The target is a DUF5340 domain-containing protein from Cyanobacteriota.

Target sequence: MNPLPLPSHVHYELLLQLLERQTLPASDRNPLLRDQVRQLVVTLRKALAQQKQIEATCEQAQNQVDYRWSLNSDLITEIPRVLPRKPS

Starting binder sequence: SPNLTPEQFRRLLLEEFTSIAKAFVWARRLGLSREIIRELAIKALKHMAKMFKNYGVELDEEILSIGLKYVEAAVEEGLSPEEAAERYYREITN

A model of the two together, with the target as the first chain:
């Protein structure tokens, strides 16, 4: 009923692109650092997959997702909302 | 019913679009190709459209294509993200 607030998963995709295309090649000459960057990439890919699973669950349950790119909360306090009062 | 006033629409659109444009300006500065940025920017704008649909506002394909034009102006032509957002808003509400 209320849309589930989620960040846009494009944030994860952008971070992965930057890590894979810039950070990982730049770490080539330091094997420890390169391994740490590879581990970070794996962790973010798992997080992206988990968020896509949450989105798929919402789609199956016909729950709307409120995708947010901005993390600024000022507009939430300025937009009056009347929410349903029937919790079940 | 939860409708946006014109001022609420303006503020939400400017906030979300500026954040999108900032992200892709930084992505370009960090070396991502124009083609990857375009692909991801289209996705980001579609997610913004889904968010506005929750408030009863429909951003159609023409409006989203104008958004892509202004993301690319910020990324390639040196228009600030804030100015790109202002011009986007003016063009789609004109």
């Amino acid at each position: 009923m209320n849309p589930l607030p989620l960040p846009s998963h494009v944030h994860y995709e952008l971070l992965l692109q930057l890590l894979e295309r810039q950070t990982l090649p730049a770490s080539d000459r330091n094997p420890l650092l390169r391994d740490q960057v590879r581990q970070l990439v794996v962790t973010l890919r798992k997080a992206l997959a988990q968020q896509k699973q949450i989105e798929a669950t919402c789609e199956q349950a016909q729950n709307q997702v409120d995708y947010r790119w901005s993390l600024n909360s000022d507009l939430i306090t300025e937009i009056p909302r009347v929410l349903p009062r029937k919790p079940s | 019913s939860p409708n946006l006033t014109p001022e609420q629409f303006r503020r939400l659109l400017l906030e979300e679009f500026t954040s999108i444009a900032k992200a892709f300006v930084w992505a370009r500065r960090l070396g991502l190709s124009r083609e990857i940025i375009r692909e991801l920017a289209i996705k980001a704008l579609k997610h913004m459209a889904k968010m506005f649909k929750n408030y009863g506002v429909e951003l159609d394909e023409e409006i989203l294509s104008i958004g892509l034009k202004y993301v690319e102006a910020a990324v390639e032509e040196g228009l600030s993200p804030e100015e790109a957002a202002e011009r986007y808003y003016r063009e789609i509400t004109n």

Every structure and binding outcome described here is a computational prediction, not a measurement.

Problem: Is there any binding benefit from E15N/F24K over the starting baseline?

Solution: None; the pair is a predicted liability. The binder's Glu15 hydrogen-bonds to target Ser70 and Asn72, and its Phe24 rests against target Trp69. The mutant cannot be placed reliably on the target, but trading an aromatic contact for a charge may be costly.

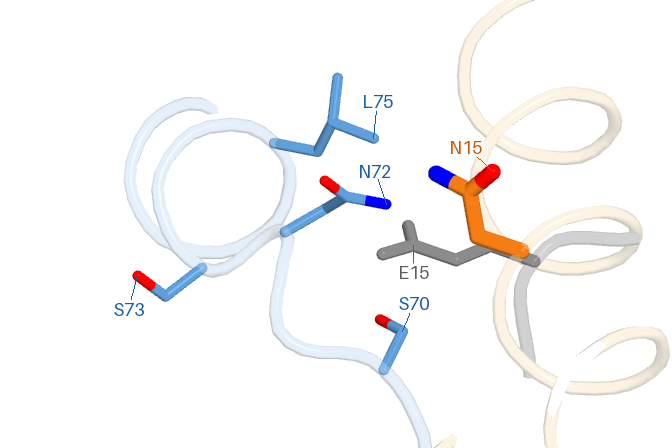
E15N beside target Ser70, Asn72 and Leu75, with the old side chain gray, the new one orange and target residues blue. The close-ups each come from a single predicted structure, whose polar contacts are dashed; some don't hold up in repeat predictions, and the text doesn't count them.

Problem: Would E15D/H47D make the binder bind any differently from the baseline?

Solution: Yes, more strongly by prediction, and this becomes the baseline. In the binder's first helix, Asp15 keeps only the hydrogen bond to target Asn72. In its second, Asp47 still bonds to target Ser8 and touches Tyr67, but leaves His9. Binder Glu16 and Ser19 gain hydrogen bonds to target Ser70 and the Trp69 backbone, respectively, so the shorter side chains may allow a closer fit.

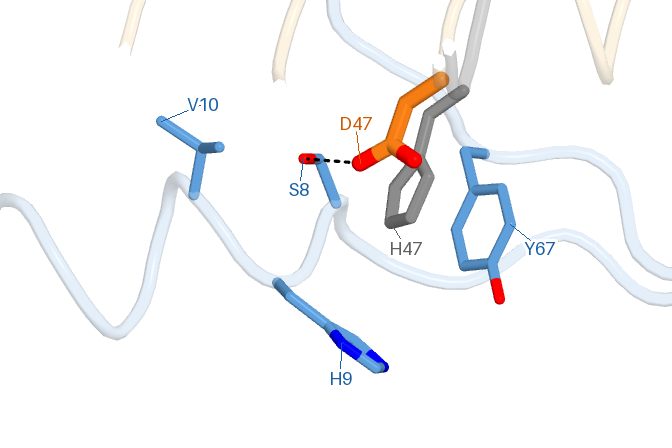
H47D with target Ser8, His9, Val10 and Tyr67.

Problem: Does the R11M/A44Y mutant represent an improvement in binding?

Solution: No, a large predicted regression, with no trustworthy bound arrangement. In the baseline, binder Arg11 lies against target Leu75, and binder Ala44 tucks against target Val10 and Trp69. Tyrosine may be too bulky for that space.

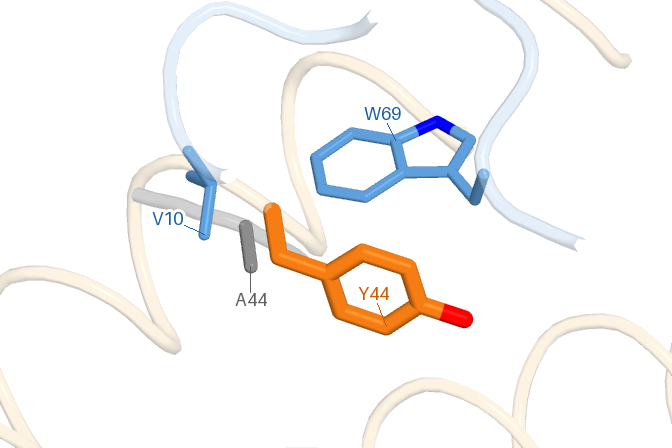
A44Y with target Val10 and Trp69.

Problem: Is A27N/L32E/D47L worth making?

Solution: Probably not; binding is predicted to fall sharply, and the complex becomes uncertain. Leucine cannot reproduce binder Asp47's hydrogen bond to target Ser8. The other mutations add polar groups where binder Ala27 grazes target Leu14 and binder Leu32 meets target Gln17. Any of these could contribute.

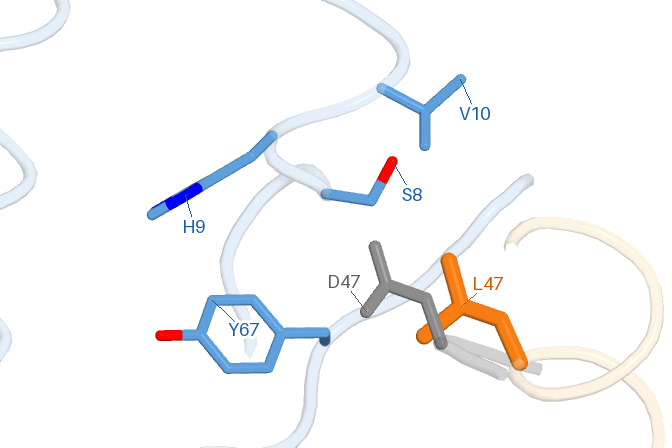
D47L with target Ser8, His9, Val10 and Tyr67.

Problem: Does Q8N/F24Y/A27L bring any binding benefit?

Solution: None; it is modelled as a serious liability. Binder Gln8 normally touches target Ile79, while binder Phe24 and, marginally, Ala27 meet target Leu14. Enlarging both could crowd that leucine, though no dependable model of the mutant complex confirms this.

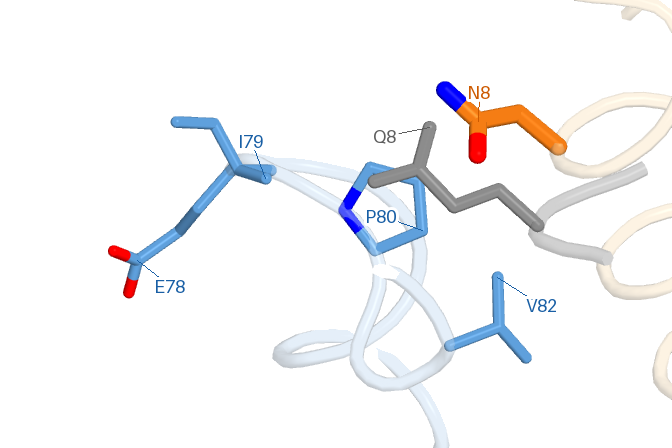
Q8N with target Glu78, Ile79, Pro80 and Val82.

Problem: Would F24Y/L30V/K43E change how the binder holds the target?

Solution: Yes, a far weaker hold is expected, with no clear placement. Binder Lys43 forms a salt bridge with target Glu13, which glutamate might repel. Valine may also shorten binder Leu30's reach to target Leu18, while F24Y again alters the ring beside target Leu14.

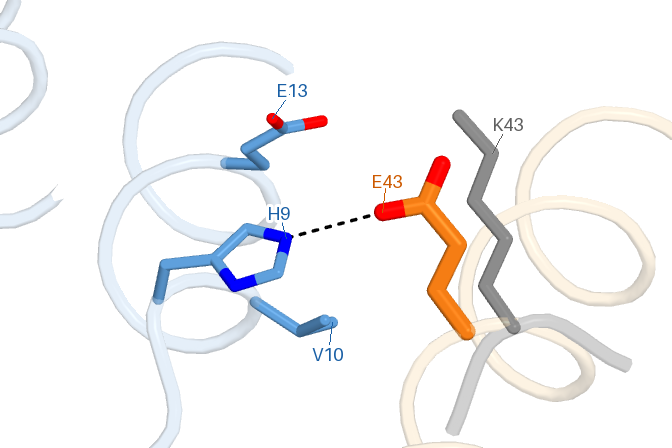
K43E with target His9, Val10 and Glu13.

Problem: Is Q8E/N54Q an improvement on the baseline?

Solution: No, a computed regression. Binder residue 8 leaves target Ile79 and only brushes Leu75. Binder Gln54 keeps the hydrogen bond to the target's Val65 backbone but loses those to Gln64 and Asp66, suggesting that asparagine's length suits this site better.

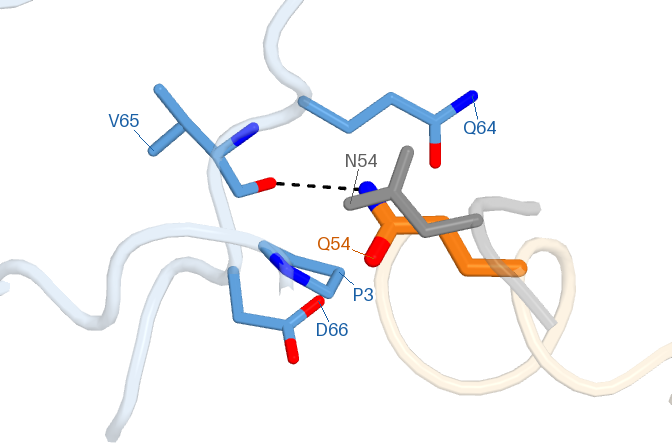
N54Q with target Pro3, Gln64, Val65 and Asp66.

Problem: Consider F24L/A44K. Is it worth it?

Solution: Probably not; a steep drop in binding is predicted, and the new contacts cannot be assigned reliably. Lysine puts a long, charged chain where binder Ala44 fits against target Val10 and Trp69. As with tyrosine, crowding is plausible, although removing binder Phe24's ring from target Leu14 may matter too.

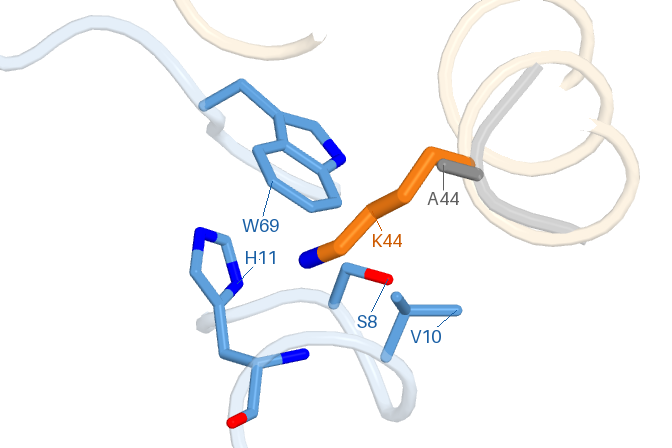
A44K laid onto the earlier design's pose, with target Ser8, Val10, His11 and Trp69.

Problem: Is there any binding benefit from D15Q/A23W?

Solution: Yes, a large predicted benefit, and both mutations join the baseline. Where binder Ala23 touches only target Trp69, Trp23 also reaches His11 and Leu14, probably filling a partly hydrophobic hollow with its broad ring. Binder Gln15 meets target Ser70 and Leu75 and hydrogen-bonds to the Asn72 backbone. Either mutation or both could supply the gain.

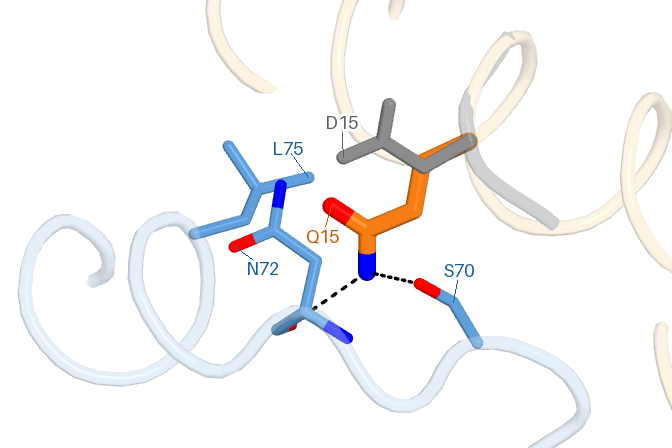
D15Q with target Ser70, Asn72 and Leu75.

Problem: Would the E35D/A73K/R87E mutant bind any differently?

Solution: Yes, it is predicted to bind more strongly and becomes the baseline. These positions, in the binder's second, third and fourth helices, make no consistent contact with the target before or after, so the contacts do not explain the gain.

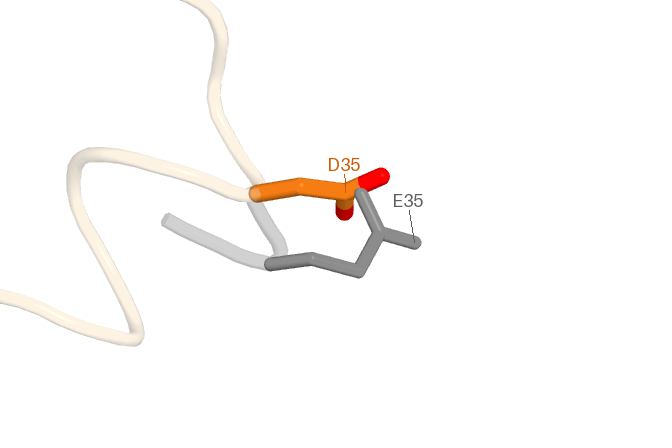
E35D, with no target residue close enough to be drawn.

Problem: Does Q15R/E16S improve binding?

Solution: No, a major regression is predicted. Binder Arg15 gains a salt bridge to target Asp74 but gives up Ser70 and Asn72. Binder Glu16 pairs with target Arg68 and hydrogen-bonds to the backbone of Trp69 and Ser70, whereas serine merely grazes Trp69. The new salt bridge apparently cannot replace that network.

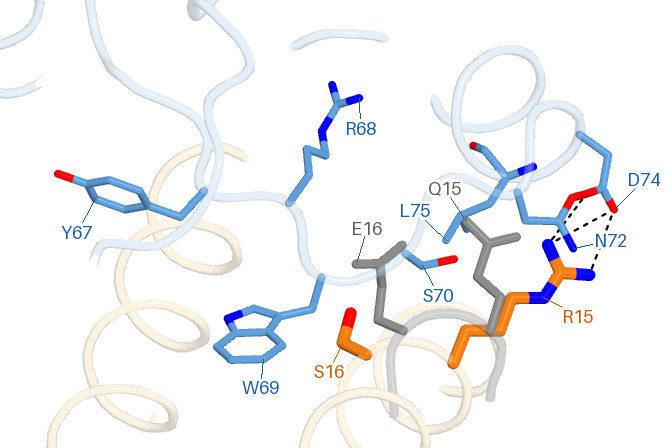
Q15R/E16S with target Arg68, Trp69, Ser70, Asn72 and Asp74.

Problem: Would W23A/D47L be worthwhile?

Solution: Probably not; binding is expected to weaken greatly. Binder Ala23 keeps target Trp69 but loses His11 and Leu14. Binder Leu47 stays against target Tyr67 without the hydrogen bond to Ser8. Packing and polar contact disappear together, so their costs cannot be separated.

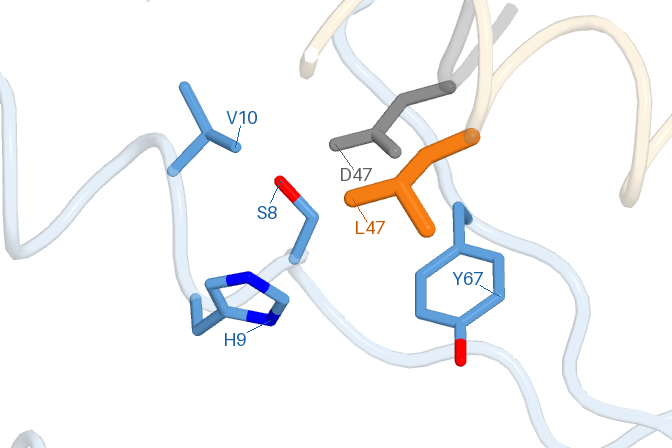
D47L with target Ser8, His9, Val10 and Tyr67.

Problem: Does binding gain anything from L12D/Q15Y/I20F?

Solution: Nothing; the set is a heavy predicted liability. Binder Leu12 nestles against target Leu75 and Ile76, while aspartate sits near the like-charged Asp74, probably exchanging hydrophobic contact for repulsion. Binder Tyr15 also loses the hydrogen bond to the target's Asn72 backbone. Binder Phe20 still touches target Trp69.

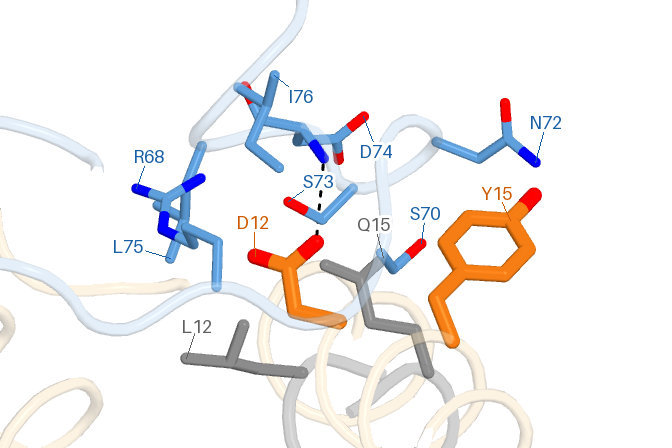
L12D/Q15Y with target Asn72, Ser73, Asp74, Leu75 and Ile76.

Problem: Would L4V/L30Q leave binding any different from the baseline's?

Solution: No, essentially no different in the prediction, and the baseline stays. Binder Val4 preserves the contact with target Ile79. Binder Gln30 remains against target Leu18, and its backbone hydrogen-bonds to target Gln22. Both replacements seem able to do leucine's job.

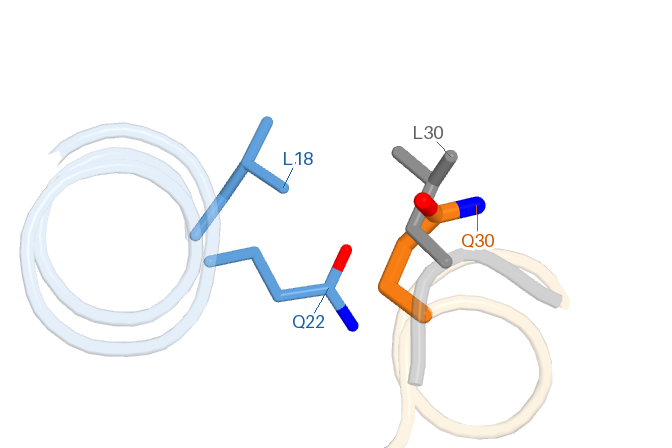
L30Q with target Leu18 and Gln22.

Problem: Does the Q15E/W23M mutant represent an improvement?

Solution: No, a large computed regression. Binder Met23 reaches target Leu14 and Trp69 but misses His11, and a flexible chain may fill this site less well than a broad ring. Binder Glu15 still hydrogen-bonds to target Asn72, but the neighbouring binder Glu16 loses its salt bridge to target Arg68.

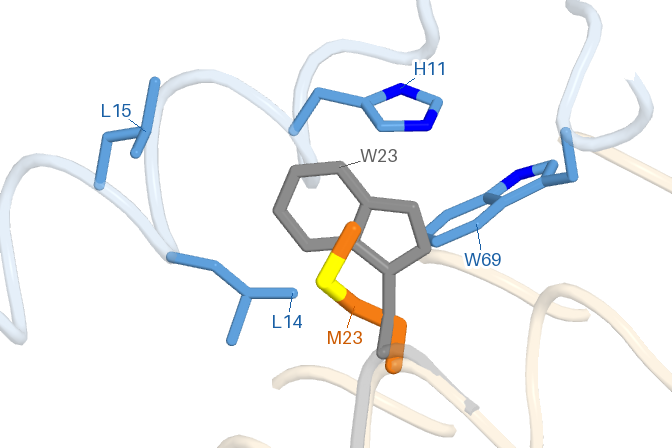
W23M with target His11, Leu14, Leu15 and Trp69.

Problem: Is I20M/W23Y worth adopting?

Solution: Probably not; binding is predicted to fall steeply. Binder Met20 keeps target Trp69, and binder Tyr23 touches the same residues as tryptophan, so their contacts alone do not explain it. The smaller ring may fit less snugly, and binder Ser19 loses its hydrogen bond to the target's Trp69 backbone.

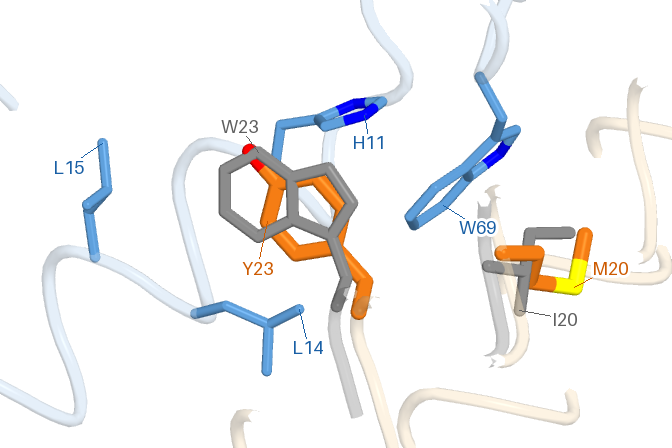
I20M/W23Y with target His11, Leu14, Leu15 and Trp69.

Problem: Is there any binding benefit from E16D/K43E?

Solution: None; it is a predicted liability. Binder Asp16 hydrogen-bonds to target Ser70 but loses the Arg68 salt bridge and the bonds to the target backbone, suggesting that reach matters as well as charge. Binder Lys43 only skims target Val10 and Glu13 in this baseline, and its replacement meets target His9 instead.

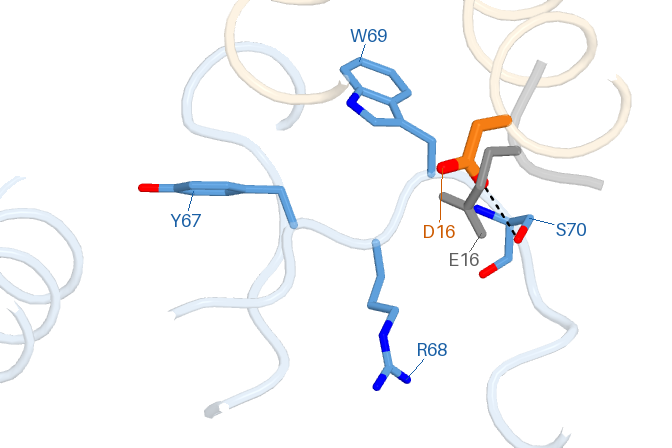
E16D with target Tyr67, Arg68, Trp69 and Ser70.

The best design carries E15Q/A23W/E35D/H47D/A73K/R87E. Its interface is confidently modelled, and it is predicted to bind far better than the start.

Final binder sequence: SPNLTPEQFRRLLLQEFTSIAKWFVWARRLGLSRDIIRELAIKALKDMAKMFKNYGVELDEEILSIGLKYVEKAVEEGLSPEEAAEEYYREITN

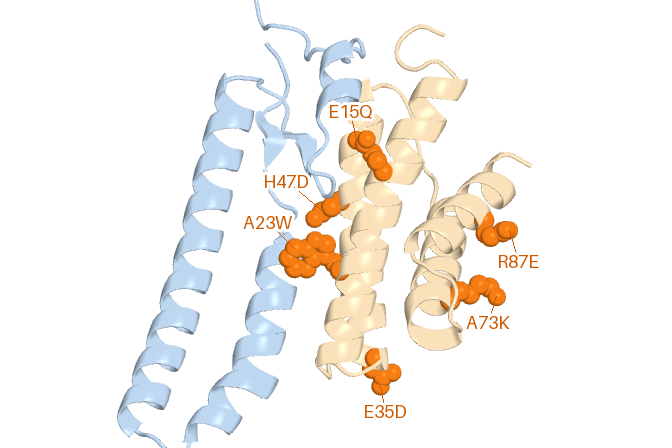
The final complex, with the target pale blue, the binder pale orange and side chains that differ from the start as orange spheres.

The predictions favor a binder that surrounds target Trp69 and hydrogen-bonds to its loop, although individual preferences are inferred from mutations made in groups. On the binder's first helix, they favor tryptophan at 23 to span target His11, Leu14 and Trp69, glutamate at 16 to reach target Arg68 and the loop backbone, and glutamine at 15 beside target Asn72. Hydrophobic binder residues Leu12, Ile20 and Phe24 complete that face. On the second helix, they favor a small alanine at 44, aspartate at 47 for target Ser8, and asparagine at 54 for target Gln64, Val65 and Asp66.

Binder positions 4 and 30 appear to tolerate some change. The predictions argue against bulk at binder position 44, an acid at 12 or 43, leucine at 47, replacing Phe24, and shrinking Glu16 or Trp23, even to a chemically similar residue.